Student: The site on our target, a co-chaperone DjlA N-terminal domain-containing protein from Kordiimonadales, is mostly helical and mixes greasy side chains with charged and polar ones. How can a binder cover the greasy parts without cutting polar groups off from water and leaving them unpaired?

The target sequence is: MSLSVVEDATLKTLAVMTHADTNIRQVEVEKVQEIMKEELGVEVTSAEVRVAARYEFIEDRAIGKFLKSVVKKLSDDDKRLIMRSLIKVVKADDRTAEGEGQMFNEVAAALGLTPADIISL

Our starting design, a 91-residue minibinder, is: QSEAIRELKNSLYFVIYLFIILLEKIKGESQEVQERIIEEVLKIFKKAFKKAVKDVKDEDDDEEDEEEIEELEEEFIEFVKHVREYVRRKQ

In silico complex, binder last:
């Protein structure tokens, strides 16, 4: 795996958010790829996005547990980058997933970001 | 830390999510309309948050929990301030 800790965490967070209640669509894969390039300067393949979105290791809101497991390796700037990237997914989403808000909350909490921190991004 | 406080904290984060969606949906309106909509929604959430805090305080007599509730109240005040600044900055 050639991705750094922050790159891997960002990819997983974005892919899981776009796949919260359905199979990930190609347009959603492309949005994740776009954001990864914009925010981190990395190109990820469609296969890498789809693997990151695989639900079996994240199914019980495991994204929060995953992020808590790596958070001490993330700088404050890394945490802001992950959250800013996630907000881009939320703003671009043309459909509302039932678990999307809860998943958003789990990510914010795992990264230790306050409500004020998030709205200032 | 009680379950009621945890639920109050989760509710506060959910309000953030709702505001992100709202700001995106109204971004095409004039600055004046955006400010009016945001202020009306903030009034509703402020009233609801104050009620929720009161209910938790009435159920929870623990002094340690009172400190955490005060922190959440301060987080809510800071959130409201930042939402208002965000709307004004988008001129």

Tutor: We can approach that by comparing each variant with the running best. Every structure and binding verdict here is computed, not measured. The starting design has no reliably predicted position on the target.

Student: Does the binder change E75→D weaken or strengthen the predicted association?

Tutor: It does neither, so the start remains the running best. Aspartate keeps the negative charge on helix 3 with a shorter reach. Neither design docks convincingly, leaving no contacts to compare.

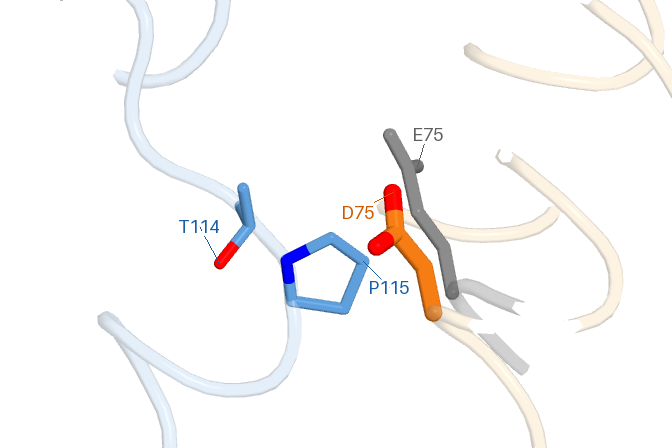
Binder change E75→D beside target T114 and P115, with the old side chain gray, the new one orange and target residues blue. In every panel, a dashed line is a polar contact in that particular model; the text goes by what most predictions agree on, which may be fewer bonds.

Student: True or false: E24→I strengthens predicted binding.

Tutor: False; it is expected to get weaker. A charged residue on helix 1 becomes a branched hydrocarbon, but without a dependable placement for either design, the cause is unclear.

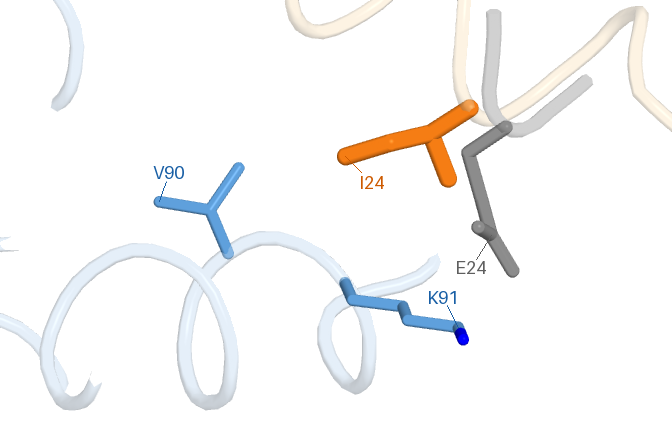
Binder change E24→I with target V90 and K91.

Student: Is modelled binding preserved, improved or reduced following Y13→W?

Tutor: Reduced. Tryptophan brings a larger ring system to helix 1 and lacks tyrosine's hydroxyl. Either difference could matter, but the docking remains too uncertain to say.

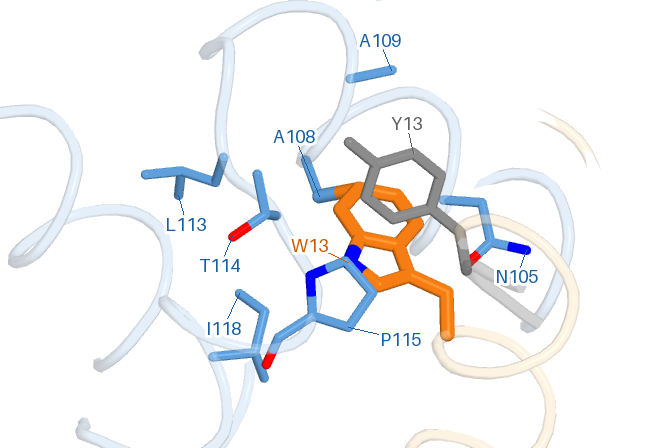
Binder change Y13→W with target residues including N105, A108, L113 and P115.

Student: Is the I16→F/I21→A variant a stronger binder?

Tutor: No, it's predicted to be weaker. Helix 1 gains bulk at one position and loses it at another. There are no trustworthy contacts, and neither change can be blamed alone.

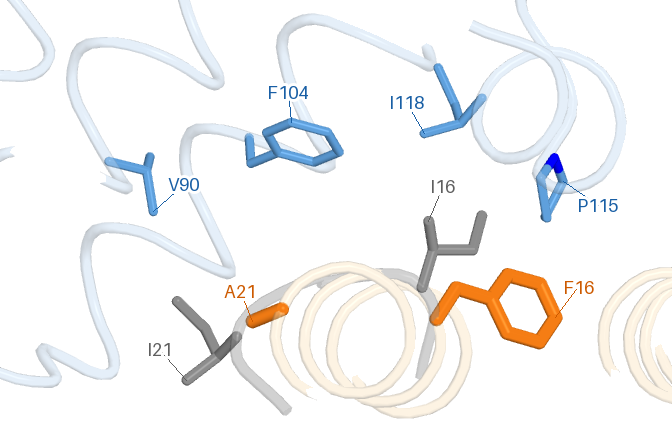
Binder changes I16→F/I21→A with target V90, F104, P115 and I118.

Student: Is I20→R an upgrade over the running best?

Tutor: No, it's a predicted downgrade. Arginine puts a charge in place of a hydrocarbon on helix 1. That would be costly if buried, though the unsettled docking can't confirm it.

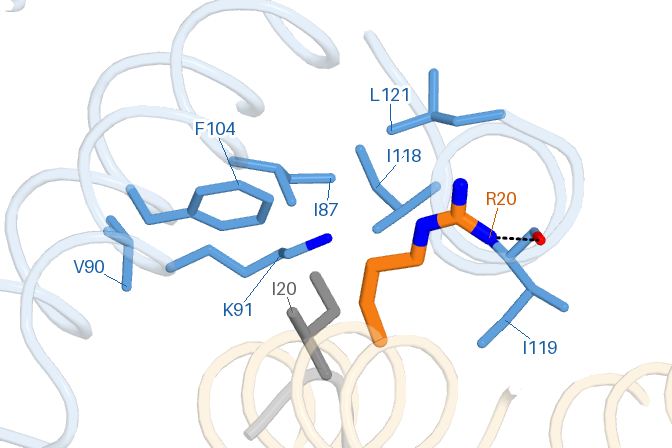
Binder change I20→R with target residues including I87, K91 and F104.

Student: Can you determine whether computed binding rises after Y86→K?

Tutor: Yes, it rises, and this variant becomes the running best. The binder now takes a well-defined position, with its K86, on helix 3, hydrogen bonding to the backbone of target I119 and L121. Lysine's flexible chain ends in an ammonium group suited to backbone carbonyls, which may help anchor the binder.

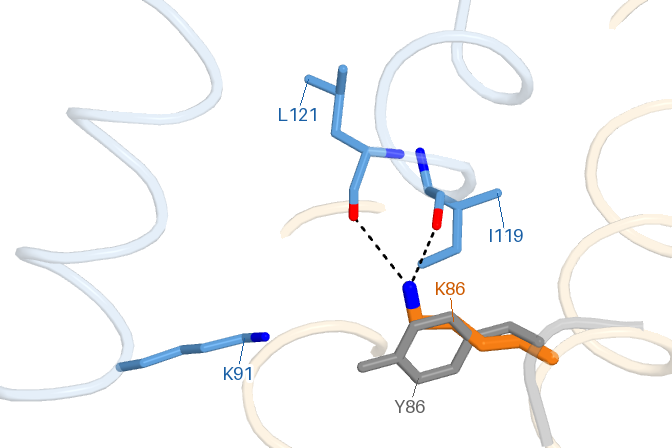
Binder change Y86→K with target K91, I119 and L121.

Student: With K86 carried forward, does I20→M/E75→H weaken or strengthen the association?

Tutor: It weakens it, by prediction. In the running best, binder I20 rests against target I87, K91 and F104, while binder E75 only grazes target T114 and P115. The variant loses its clear placement. Putting flexible methionine into that packed position is a plausible cause, but the histidine could contribute too.

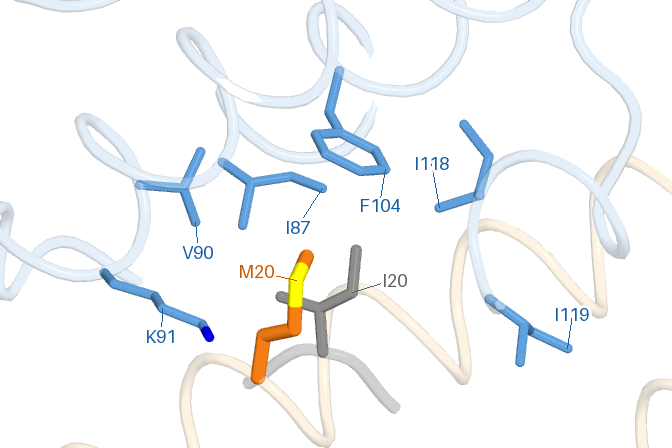
Binder change I20→M with target residues including I87, K91 and F104.

Student: True or false: Y17→V/K86→L strengthens binding.

Tutor: False; modelled binding gets weaker. Binder Y17, on helix 1, lies against target V90, E100, G101 and F104 and hydrogen bonds to E100. Valine lacks its reach and hydroxyl, while leucine's side chain can't make lysine's bonds to the target backbone. The docking becomes uncertain, and either loss might be responsible.

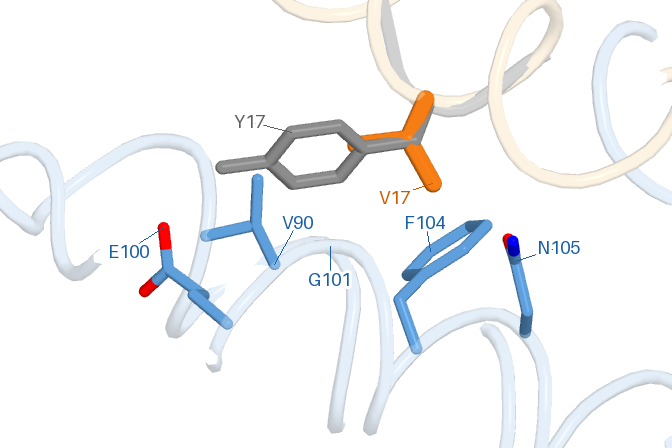
Binder change Y17→V, laid onto the earlier design's pose, with target V90, E100, G101, F104 and N105.

Student: Is predicted binding preserved, improved or reduced following I44→K?

Tutor: Preserved, and the running best stays. This position is on helix 2, where neither residue keeps any lasting contact with the target. That probably explains why such a different side chain is tolerated.

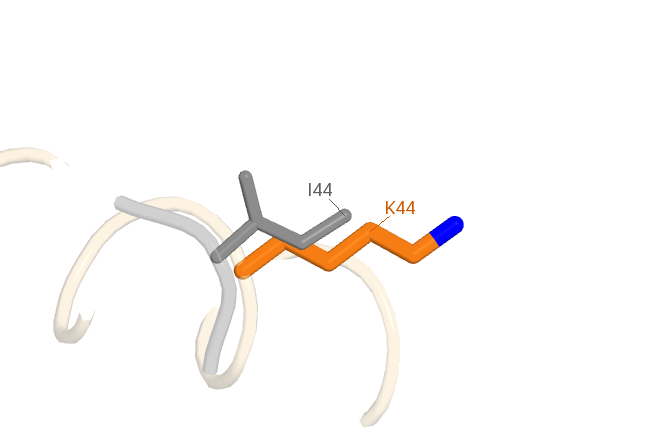
Binder change I44→K, with no target residue close enough to be drawn.

Student: Is the I20→F variant a stronger binder?

Tutor: No, it's expected to be weaker. Isoleucine's fit against target I87, K91 and F104 gives way to an unresolved arrangement. Phenylalanine is also hydrophobic, so greasiness alone seems insufficient. Taken with the arginine and methionine variants, this suggests a preference for a compact, branched shape.

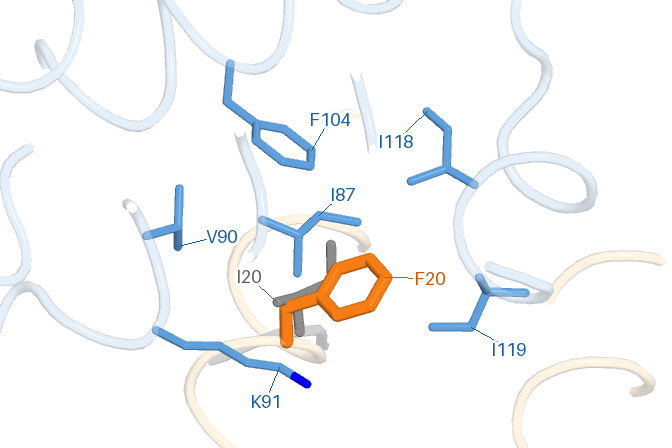
Binder change I20→F with target residues including I87, V90, K91 and F104.

Student: Is Y13→N an upgrade over the running best?

Tutor: No, it's a large predicted downgrade. Binder Y13 nestles among target N105, A108, P115 and I118 and hydrogen bonds to the backbone of L113. With asparagine, no reliable docking remains. It is probably too short and polar to fill that space. Since tryptophan also fares worse, tyrosine's particular shape and hydroxyl seem to matter more than sheer size.

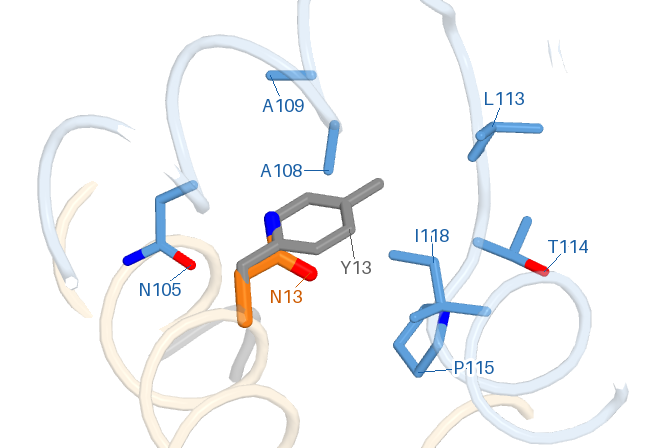
Binder change Y13→N with target residues including N105, A108, L113, P115 and I118.

Student: Determine whether modelled binding rises after Y17→S.

Tutor: No, it falls steeply, and the binder's position becomes uncertain. Serine keeps a hydroxyl but loses the ring that covers target V90, G101 and F104, and it probably can't reach E100. Unlike the earlier paired change, this one isolates the importance of binder Y17.

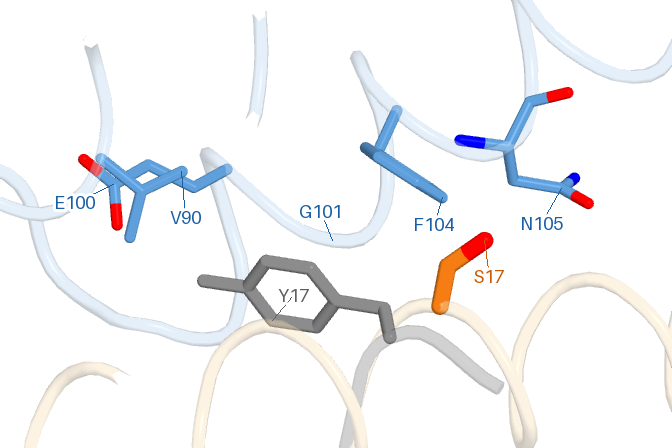
Binder change Y17→S with target V90, E100, G101, F104 and N105.

Student: Does F14→Y weaken or strengthen the predicted association?

Tutor: It does neither, so F14 stays. Both rings lean from helix 1 onto target G101, where the lack of a side chain leaves room. A backbone hydrogen bond involving target N105 drops out, with no evident net cost.

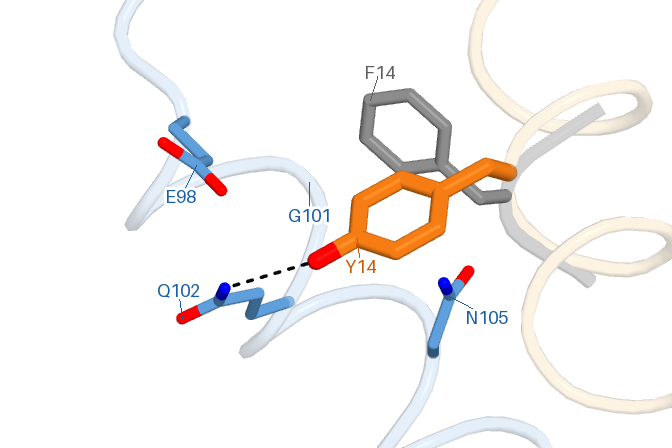
Binder change F14→Y with target E98, G101, Q102 and N105.

Student: True or false: L12→F/Y17→F strengthens binding.

Tutor: False; computed binding gets much weaker, and the docking is no longer dependable. Binder L12, on helix 1, sits against target P115, where phenylalanine may crowd. At binder position 17, removing the hydroxyl rules out the hydrogen bond to target E100. This pair can't separate those explanations.

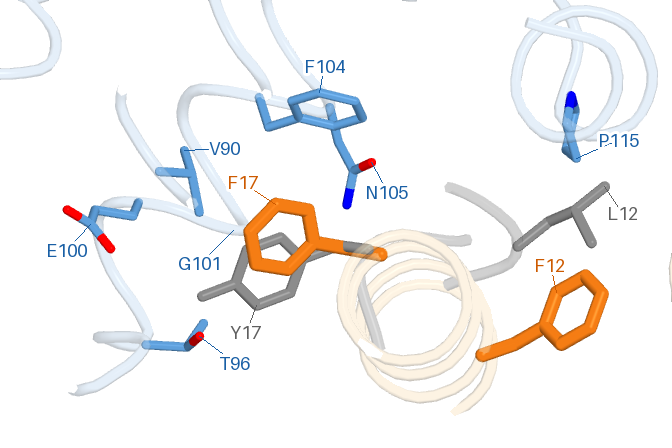
Binder changes L12→F/Y17→F with target residues including V90, E100, F104 and P115.

Student: Is binding preserved, improved or reduced following I16→V?

Tutor: Greatly improved in the prediction, making this the running best. Valine is one carbon smaller, yet it touches target P115 and I118 just as isoleucine does. The differences appear elsewhere: binder Y13 gains contact with target T114, binder I21 with target T96, and binder L23 with target I119, while binder H82 loses touch with I119.

Perhaps the smaller side chain lets helix 1 settle better along the target. That would fit the weaker prediction for I16→F/I21→A, although that variant doesn't isolate position 16.

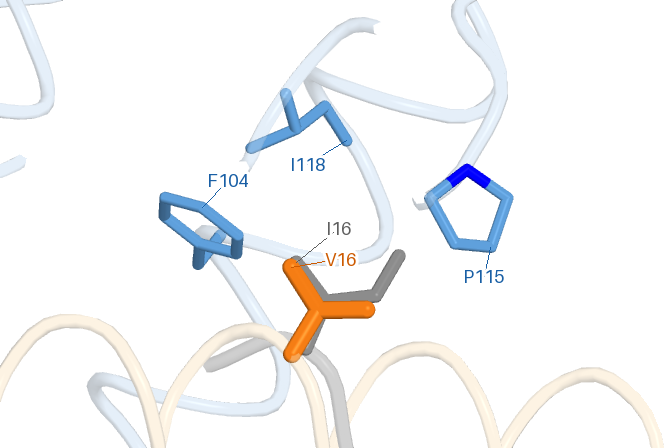
Binder change I16→V with target F104, P115 and I118.

Student: Keeping V16 and K86, is the F19→M/E75→Q variant a stronger binder?

Tutor: Yes, it's predicted to be stronger and becomes the running best. On helix 1, F19 only brushes target I119, whereas M19 fits against it. On helix 3, Q75 makes fuller contact with target P115 than E75 does. Binder I21 loses its contact with target T96.

Methionine may mould itself around isoleucine better than a rigid ring can, and neutral glutamine may be easier than glutamate to shield from water beside proline. Neither change can take the credit alone.

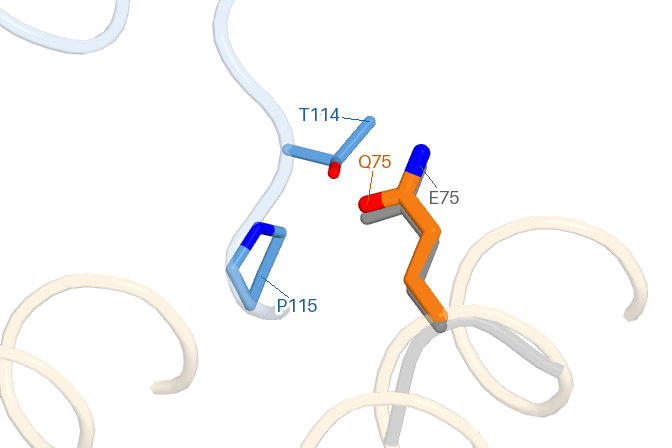
Binder change E75→Q with target T114 and P115.

Student: Is H82→A an upgrade over that running best?

Tutor: No, it's a predicted sideways move, so H82 stays. Both residues reach from helix 3 to target A116, and alanine also meets target I119. That target residue gains contact with binder V16 but loses binder L23. The packing seems to rearrange without net benefit, suggesting that the histidine ring is dispensable.

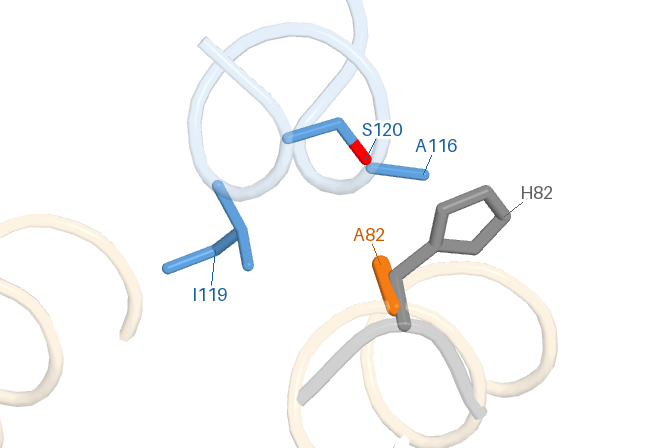
Binder change H82→A with target A116, I119 and S120.

Student: Which design comes out best overall?

Tutor: The one carrying I16→V/F19→M/E75→Q/Y86→K. It is predicted to bind far better than the start, and its interface is modelled with confidence.

Its sequence is: QSEAIRELKNSLYFVVYLMIILLEKIKGESQEVQERIIEEVLKIFKKAFKKAVKDVKDEDDDEEDEEEIEELEEQFIEFVKHVREKVRRKQ

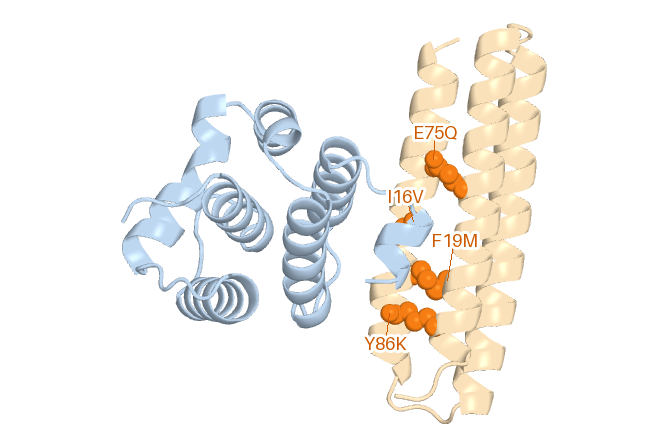
The whole final complex, with the target pale blue, the binder pale orange and side chains that differ from the start as orange spheres.

Student: So what does this target want from a binder?

Tutor: The predictions favor a closely fitted hydrophobic face with well-placed hydrogen bonds. Binder helix 1 carries much of it. Tyrosines at 13 and 17 cover nonpolar surface while bonding to the target's L113 backbone and E100, respectively. Compact, branched residues suit the neighboring positions: valine at 16 against target P115 and I118, and isoleucine at 20 against target I87, K91 and F104.

On binder helix 3, they favor lysine at 86, which bonds to the backbone of target I119. Binder M19 and Q75 are favored as a pair, meeting target I119 and P115. Binder L23, F79 and V83 also surround target I119, though no variant tests them. Binder positions 14, 44 and 82 tolerate the replacements tried.

The predictions argue against swapping either tyrosine for a small polar residue, enlarging position 13, or putting a charge or aromatic ring at 20. Added bulk at 12 or 16 is also suspect, though that evidence comes from paired changes. At this site, matching the shape appears to matter more than adding hydrophobic bulk.